Q: What surface of the target does this binder cover?

A: A mostly helical patch on an EthD domain-containing protein from Sphingomonadales, where methionines lie among polar and acidic side chains. The binder is a nanobody that reaches it with all three CDR loops.

Q: Here is the target sequence: MQIKVIYCLTRKEGISRDSFQTYWRGRHAGLVKERAEAIGMVRYVQSHSYDTAMNGAMAAARGGLDGYDGVMEGWWDSEEQAMAALTSPEGQKAMADLLDDEGEFIDFARSPIFMTHEHVIC

And the starting nanobody: QVQLQESGGGLVQAGGSLRLSCAASGSIANAFYNGWYRQAPGKQRELVAVIMGTRTSYADSVKGRFTISRDNAKNTVYLQMDSLRPEDTAVYYCNAFVLTRKAENYWGQGTQVTVSS

Folding the sequences together gives this model.
């Protein structure tokens, strides 16, 4: 069964959303391209939040929280395929490199990351 | 922060069983995965078994004979080794790969397993 990681990103204190998104799409995305095979990730997508009155309205309608600066999604073909890649020496090194770079622009404490099973409804 | 200590190794006849234990001095509940590796004389260290959450994976040479498990309440990882063969003779190392703010790889000192024919 295909699995997907979702990473809801909050930028580090002291940087603008623009600086965060520029680093994310530029330097960090480049690193992901270099490391994706080693971690076995078969698809990687960045969704960059942007300013629109709709954000406030959608949140207010639900009494909800402020949104994130972006959302990352990564896919594996199965848990077994992910486990094989992530437990390899190359996968360990790649995870270490990616986590280190995330520390340059992501506020870890306010950025939830979790595994999901995707169900296509429409 | 995490210290690992293996136990349960020893000498056993072919066809016998051993259970290795790996006691951790930190919470292994925070480990991204736990593993058992082995190194036979004159060979490179190889992965034997890994547990990530509730999922397990095994080297082909031990599938159906070895079982890895984790007991978070006892802060211990186990390797149950059944139907042992002389080829299983090696020093066995337990491992914890921890992702906190950095990726950290912890190893035990190793325990000798010797399988006589």
């Amino acid at each position: 069964m295909q699995i997907k990681v979702i990473y809801c990103l909050t930028r580090k204190e002291g940087i603008s959303r623009d600086s965060f998104q520029t680093y994310w799409r530029g330097r960090h995305a480049g690193l992901v391209k270099e490391r994706a095979e080693a971690i076995g990730m078969v698809r990687y997508v960045q969704s960059h939040s942007y300013d629109t009155a709709m954000n406030g309205a959608m949140a207010a309608a639900r009494g909800g929280l402020d949104g994130y600066d972006g959302v990352m999604e990564g896919w594996w073909d199965s848990e077994e395929q992910a486990m094989a890649a992530l437990t390899s020496p190359e996968g360990q090194k790649a995870m270490a490199d990616l986590l280190d770079d995330e520390g340059e622009f992501i506020d870890f404490a306010r950025s939830p990351i979790f595994m999901t099973h995707e169900h296509v409804i429409c | 922060q995490v210290q690992l200590q293996e136990s349960g190794g020893g000498l056993v006849q072919a066809g016998g069983s051993l259970r290795l234990s790996c006691a951790a001095s930190g919470s292994i509940a925070n480990a991204f995965y736990n593993g058992w590796y082995r190194q036979a004389p004159g060979k490179q260290r190889e992965l034997v078994a890994v547990i990530m959450g509730t999922r397990t994976s095994y080297a082909d040479s031990v599938k159906g004979r070895f079982t890895i498990s984790r007991d978070n309440a006892k802060n211990t990882v186990y390797l149950q080794m059944d139907s042992l063969r002389p080829e299983d003779t090696a020093v066995y190392y337990c491992n914890a790969f921890v992702l906190t703010r950095k990726a950290e790889n912890y190893w035990g000192q190793g325990t000798q397993v010797t399988v006589s024919s």

How should I read the outcomes?

A: Every structure and outcome here comes from computational prediction, with no experimental measurement behind it. Numbering is sequential along each chain, not by an antibody scheme.

Q: The first round makes Y33P/F97P, in the nanobody's CDR1 and CDR3. What happens?

A: Predicted binding is weaker than for the start. Binder Y33 lies against target T87 and hydrogen-bonds to Q92, while binder F97 rests on target Q92 and M95. With the prolines, the nanobody cannot be placed reliably. Lost rings or distorted backbone could be responsible, and this round cannot separate the two changes.

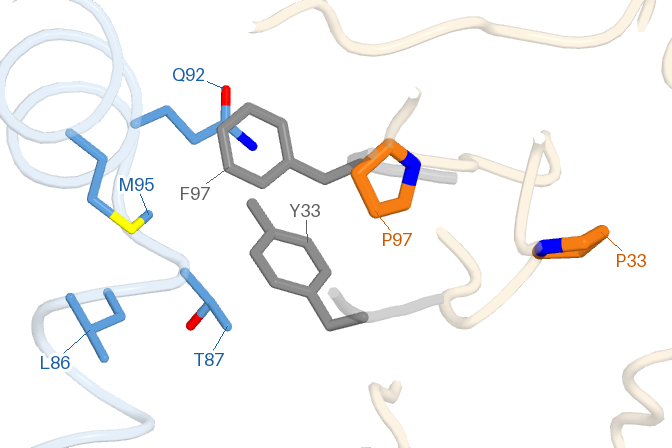
Y33P/F97P laid onto the earlier pose, with old side chains gray, new ones orange, and target L86, T87, Q92 and M95 blue. These views use one predicted model apiece and draw its polar contacts as dashes; a bond that most other predictions lack is treated as absent in the text.

Q: What about T56M, in CDR2?

A: The predicted effect is neutral, so the start remains the best design so far. Threonine only grazes target M83, and the longer methionine does no more, which suggests a position at the margin of the interface.

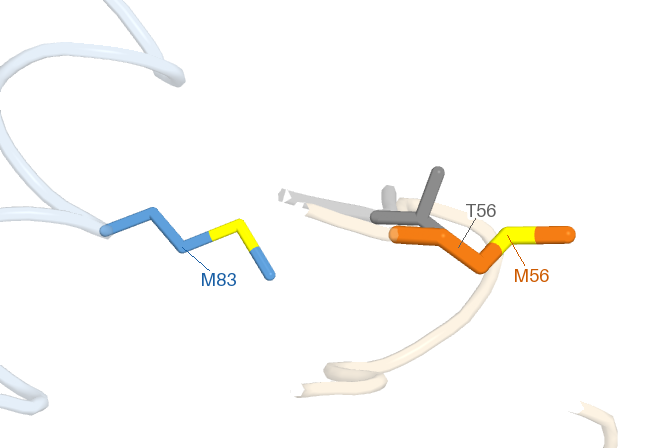
T56M beside target M83.

Q: How does F97S fare?

A: It has a negative predicted effect. No dependable pose emerges, and serine is probably too small and polar to replace a ring that covers target Q92 and the hydrophobic side chain of M95.

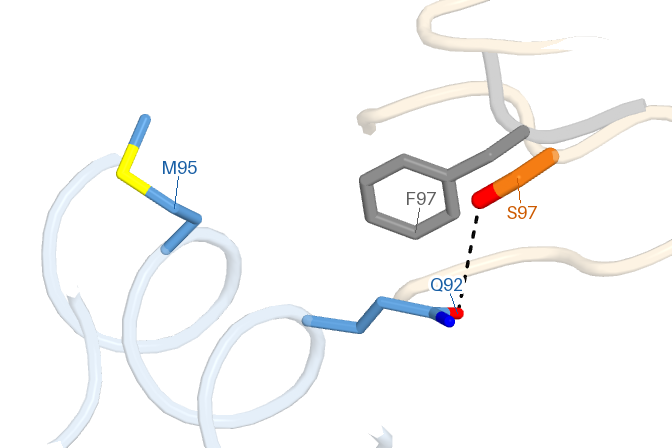
F97S with target Q92 and M95.

Q: And T56Y/N105W, in CDR2 and CDR3?

A: Binding is predicted to weaken. Binder T56 hardly reaches the target, but N105 hydrogen-bonds to target Q92. Trading that small amide for bulky tryptophan is a plausible cause, though the variant's placement is uncertain and the tyrosine may contribute.

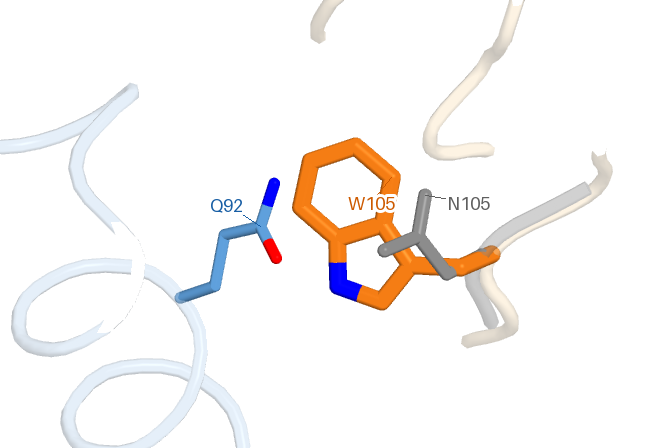
N105W laid onto the earlier pose, beside target Q92.

Q: What does Y33K do?

A: The predicted effect is negative, and the pose is unresolved. Tyrosine offers target T87 and Q92 a flat surface along with a hydrogen bond to the latter. A flexible, charged lysine can donate hydrogen bonds, but presumably cannot supply that shape.

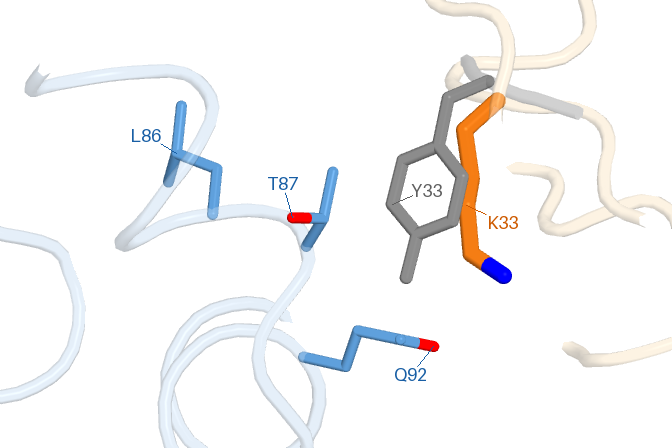
Y33K with target L86, T87 and Q92.

Q: What comes of V50T, in CDR2?

A: Weaker predicted binding. Binder V50 sits against target M83 and T87. Threonine has nearly the same shape but swaps a methyl for a hydroxyl, which may be costly to bury without a partner. There is no trustworthy pose to check that against.

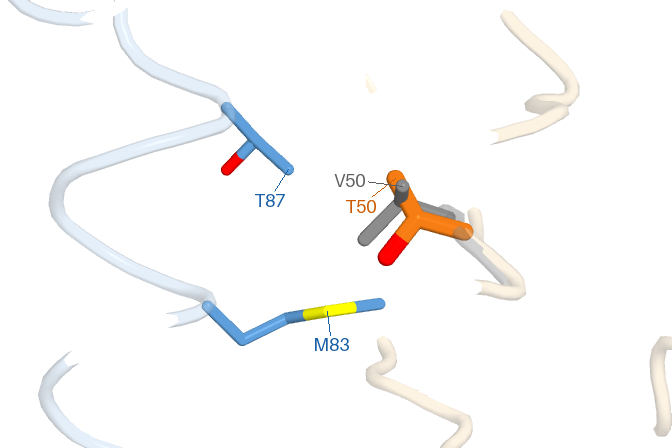
V50T with target M83 and T87.

Q: And S57R, in the same loop?

A: Predicted binding is stronger, and this becomes the best design so far. Serine touches only target M83, whereas arginine extends to A84 as well. Its long side chain probably helps by covering more of this nonpolar stretch of helix.

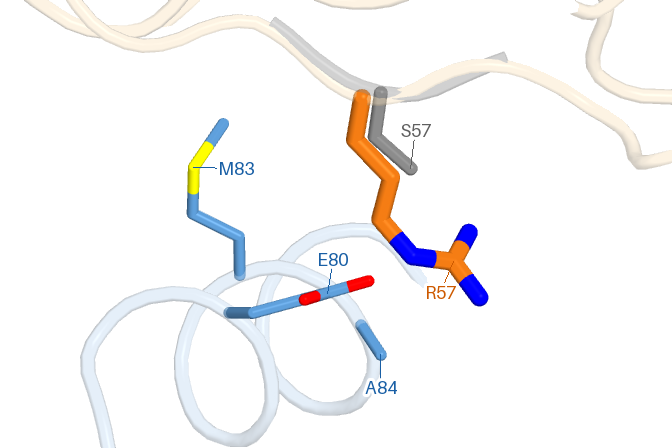
S57R with target E80, M83 and A84.

Q: With R57 carried forward, what does nearby R55Q do?

A: Predicted binding is essentially unchanged, and the change is not kept. Binder R55 lies along target E79 and M83, forming a salt bridge with E79. Glutamine keeps the packing and substitutes a hydrogen bond, so the positive charge appears dispensable.

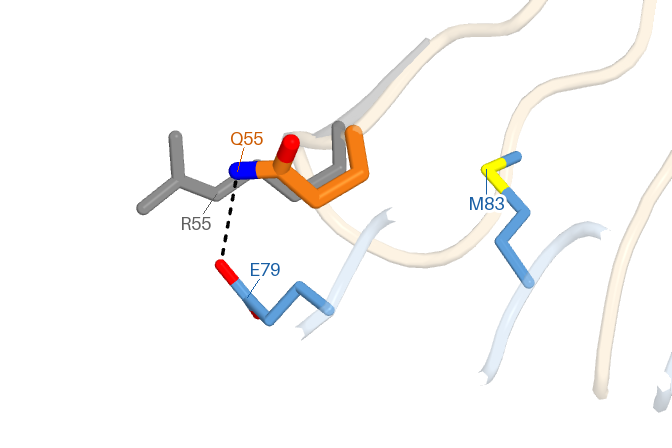
R55Q with target E79 and M83.

Q: What about M52A, also in CDR2?

A: The predicted effect is strongly negative. Binder M52 nestles against target M83, and with alanine there the nanobody has no reliable placement. The likely loss is hydrophobic contact between two flexible methionines, which a lone methyl group is too short to maintain.

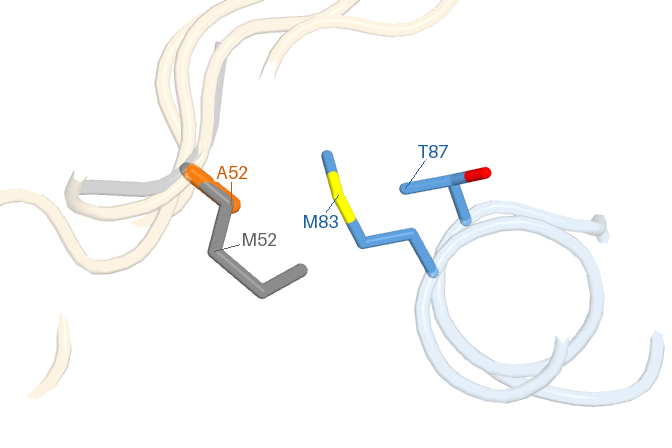
M52A laid onto the earlier pose, with target M83 and T87.

Q: How does V50Q turn out?

A: Its predicted effect is about nil, so valine stays. Glutamine gives up target M83 but keeps touching T87 and hydrogen-bonds to it. Binder Y33 gains a hydrogen bond to the backbone of T87, and binder R57 also bonds to that residue. In CDR3, binder L99 meets target M95 while binder A103 leaves target A96. These shifts may cancel out. Given the threonine result, a polar group here may be tolerated only when it reaches a partner.

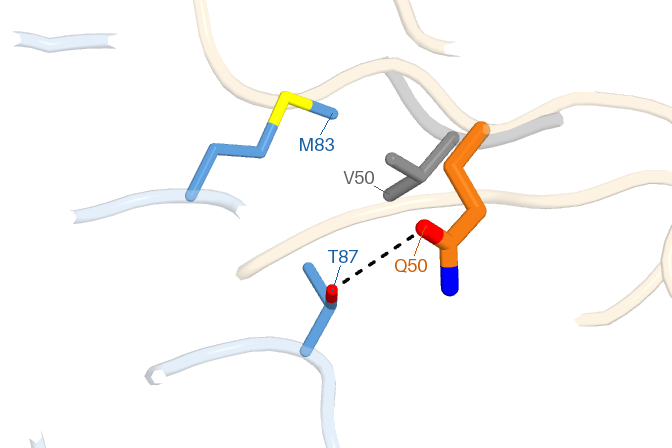
V50Q with target M83 and T87.

Q: What happens with F97Q/T100V, in CDR3?

A: Predicted binding is much weaker, with no settled pose. Binder T100 only brushes target L99, whereas binder F97 covers target Q92 and M95. Losing the ring is the likelier cause, given F97S, but the valine's share is unknown.

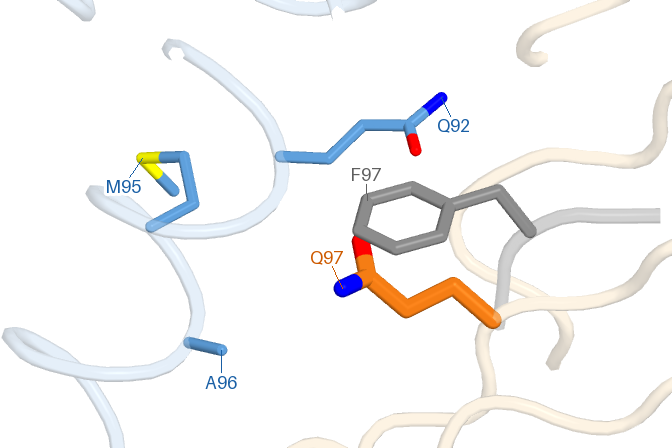
F97Q with target Q92, M95 and A96.

Q: And R55L/R57L, in CDR2?

A: The predicted effect is strongly positive, making this the best design so far. Binder L55 still lies on target E79 and M83, without the salt bridge, and binder L57 still covers target M83 and A84. Leucines may suit the surface around that methionine better than two neighboring positive charges, though neither change can be credited alone.

Contacts shift elsewhere too. Binder L99 settles onto target M95 and A96, binder F32 and A103 leave target L86 and A96 respectively, and binder R101 approaches the similarly charged target K12.

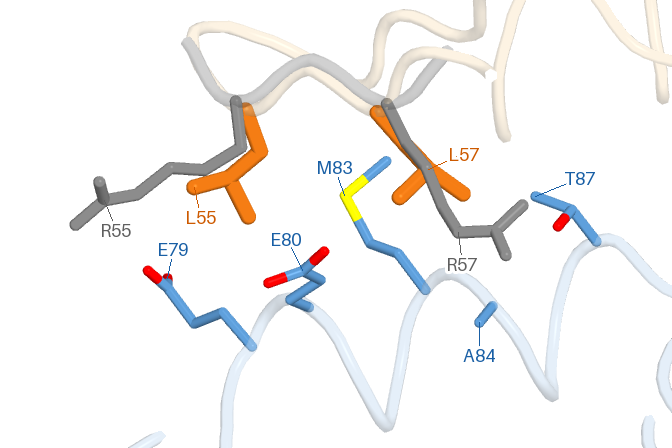
R55L/R57L with target E79, E80, M83, A84 and T87.

Q: Keeping both leucines, what does A103L/N105R do in CDR3?

A: It weakens predicted binding greatly. Both original residues meet target Q92, A103 by packing and N105 by a hydrogen bond. Larger side chains may crowd that glutamine, but the pose is too uncertain to tell, and either change could be responsible.

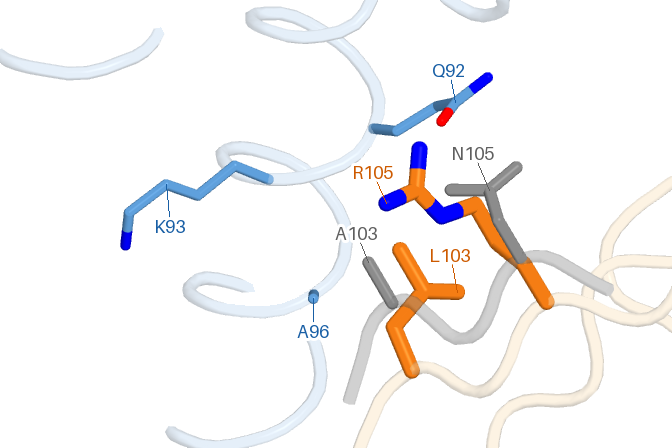
A103L/N105R with target Q92, K93 and A96.

Q: What about L57H?

A: The predicted effect is positive, and H57 joins the best design so far. Histidine preserves the contact with target M83 and A84 and adds a hydrogen bond to E80. A ring with polar nitrogens seems well suited to this boundary between nonpolar and acidic surface.

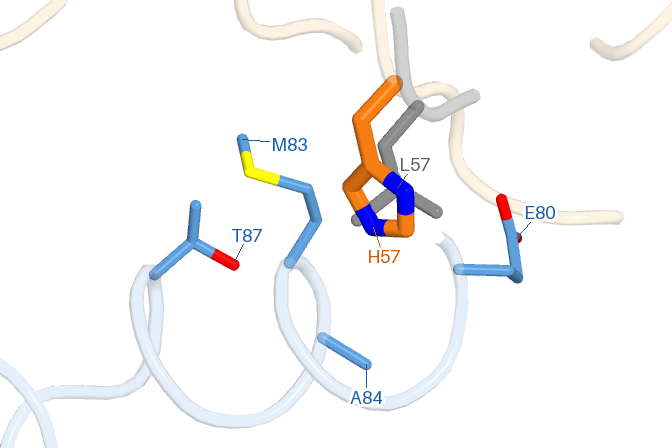
L57H with target E80, M83, A84 and T87.

Q: How does R101Y, in CDR3, compare?

A: Predicted binding is far weaker. Arginine lies against target D100 and G103, despite the positive K12 nearby, while tyrosine rests on target F108 instead. Binder H57 also loses its bond to target E80, binder L99 leaves target A96, and binder A103 moves from target Q92 to A96. Those losses apparently outweigh any relief from charge repulsion.

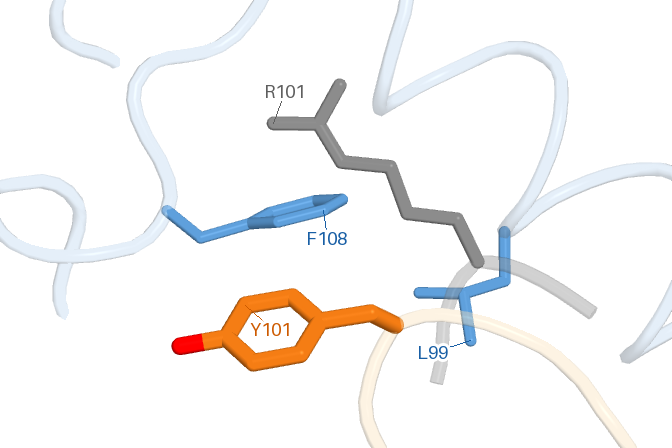
R101Y with target L99 and F108, the old binder laid onto the new pose.

Q: And L55V/L99G, in CDR2 and CDR3?

A: A large negative effect is predicted, and the nanobody's position becomes unclear. Binder L55 touches target E79 and M83, while binder L99 spans M95, A96 and the target's own L99. Valine shortens one side chain and glycine removes the other, so lost packing at either site could explain it.

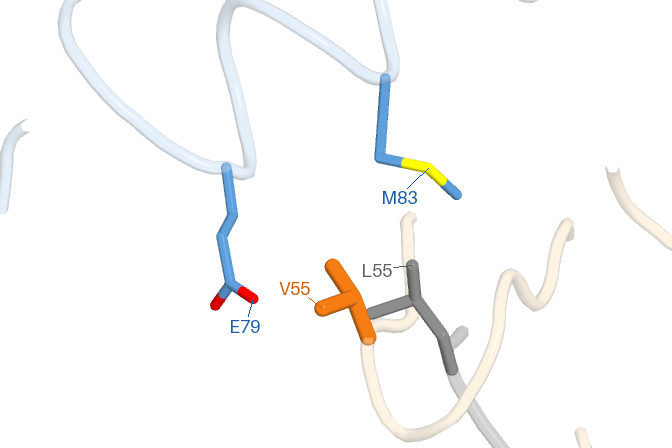
L55V with target E79 and M83.

Q: What does F32Y do, in CDR1?

A: Predicted binding stays about level, and phenylalanine is retained. Either ring leans on target M95, and the added hydroxyl seems to bring neither benefit nor harm.

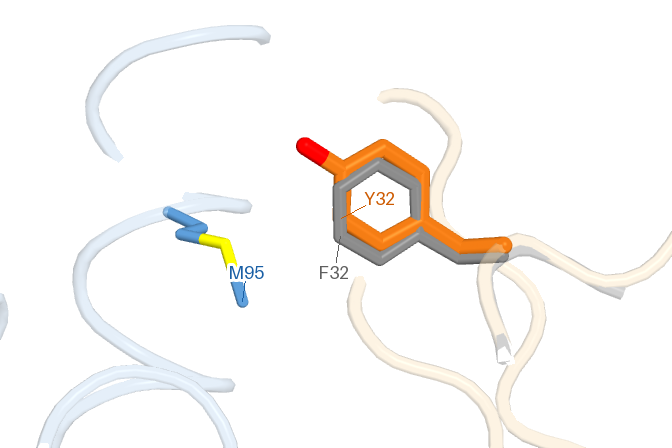
F32Y beside target M95.

Q: What about L99I in the binder?

A: Binding is predicted to be much weaker. Isoleucine keeps the contact with target L99 but loses M95 and A96. Binder R101 also comes away from target D100 and G103, and binder A103 slides from target Q92 to A96. New hydrogen bonds from binder Y37 to target Q92 and the T87 backbone evidently do not compensate. Branching closer to the backbone may change how the whole loop sits.

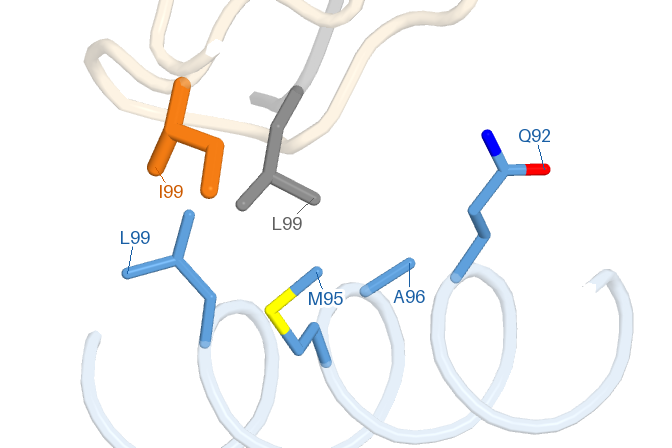
Binder L99I with target Q92, M95, A96 and L99.

Q: Which design comes out best overall?

A: The one carrying R55L/S57H, whose predicted binding is far stronger than the start's. Its sequence is: QVQLQESGGGLVQAGGSLRLSCAASGSIANAFYNGWYRQAPGKQRELVAVIMGTLTHYADSVKGRFTISRDNAKNTVYLQMDSLRPEDTAVYYCNAFVLTRKAENYWGQGTQVTVSS

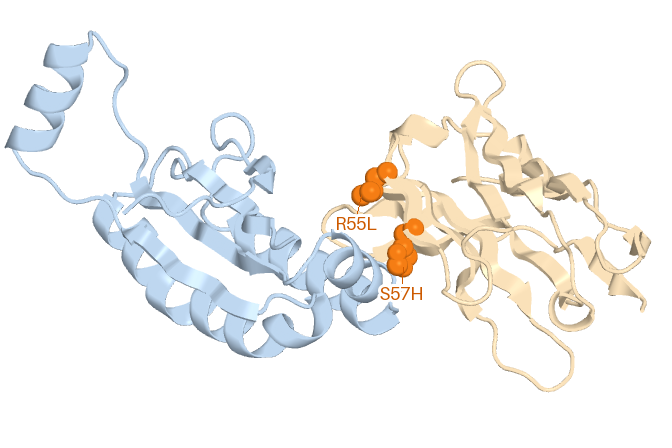
The whole final complex, with the target pale blue, the binder pale orange and the R55L/S57H side chains as orange spheres.

Q: So what does this target want from a binder?

A: Around target M83, the predictions favor largely nonpolar cover from binder V50, M52 and L55, with glutamine tolerated at 50. Position 57 does best with histidine, which both packs and hydrogen-bonds to target E80. A salt bridge to target E79 appears unnecessary.

Around target Q92 and M95, they favor aromatic rings at binder positions 33 and 97, with either phenylalanine or tyrosine at 32. Further along, they favor leucine at binder 99 and arginine at 101. Small A103 and hydrogen-bonding N105 look worth keeping, though that evidence comes from paired changes.

They argue against removing those rings, trimming M52 or adding bulk beside target Q92. Even conservative swaps need care, since V50T weakens predicted binding and L99I weakens it greatly.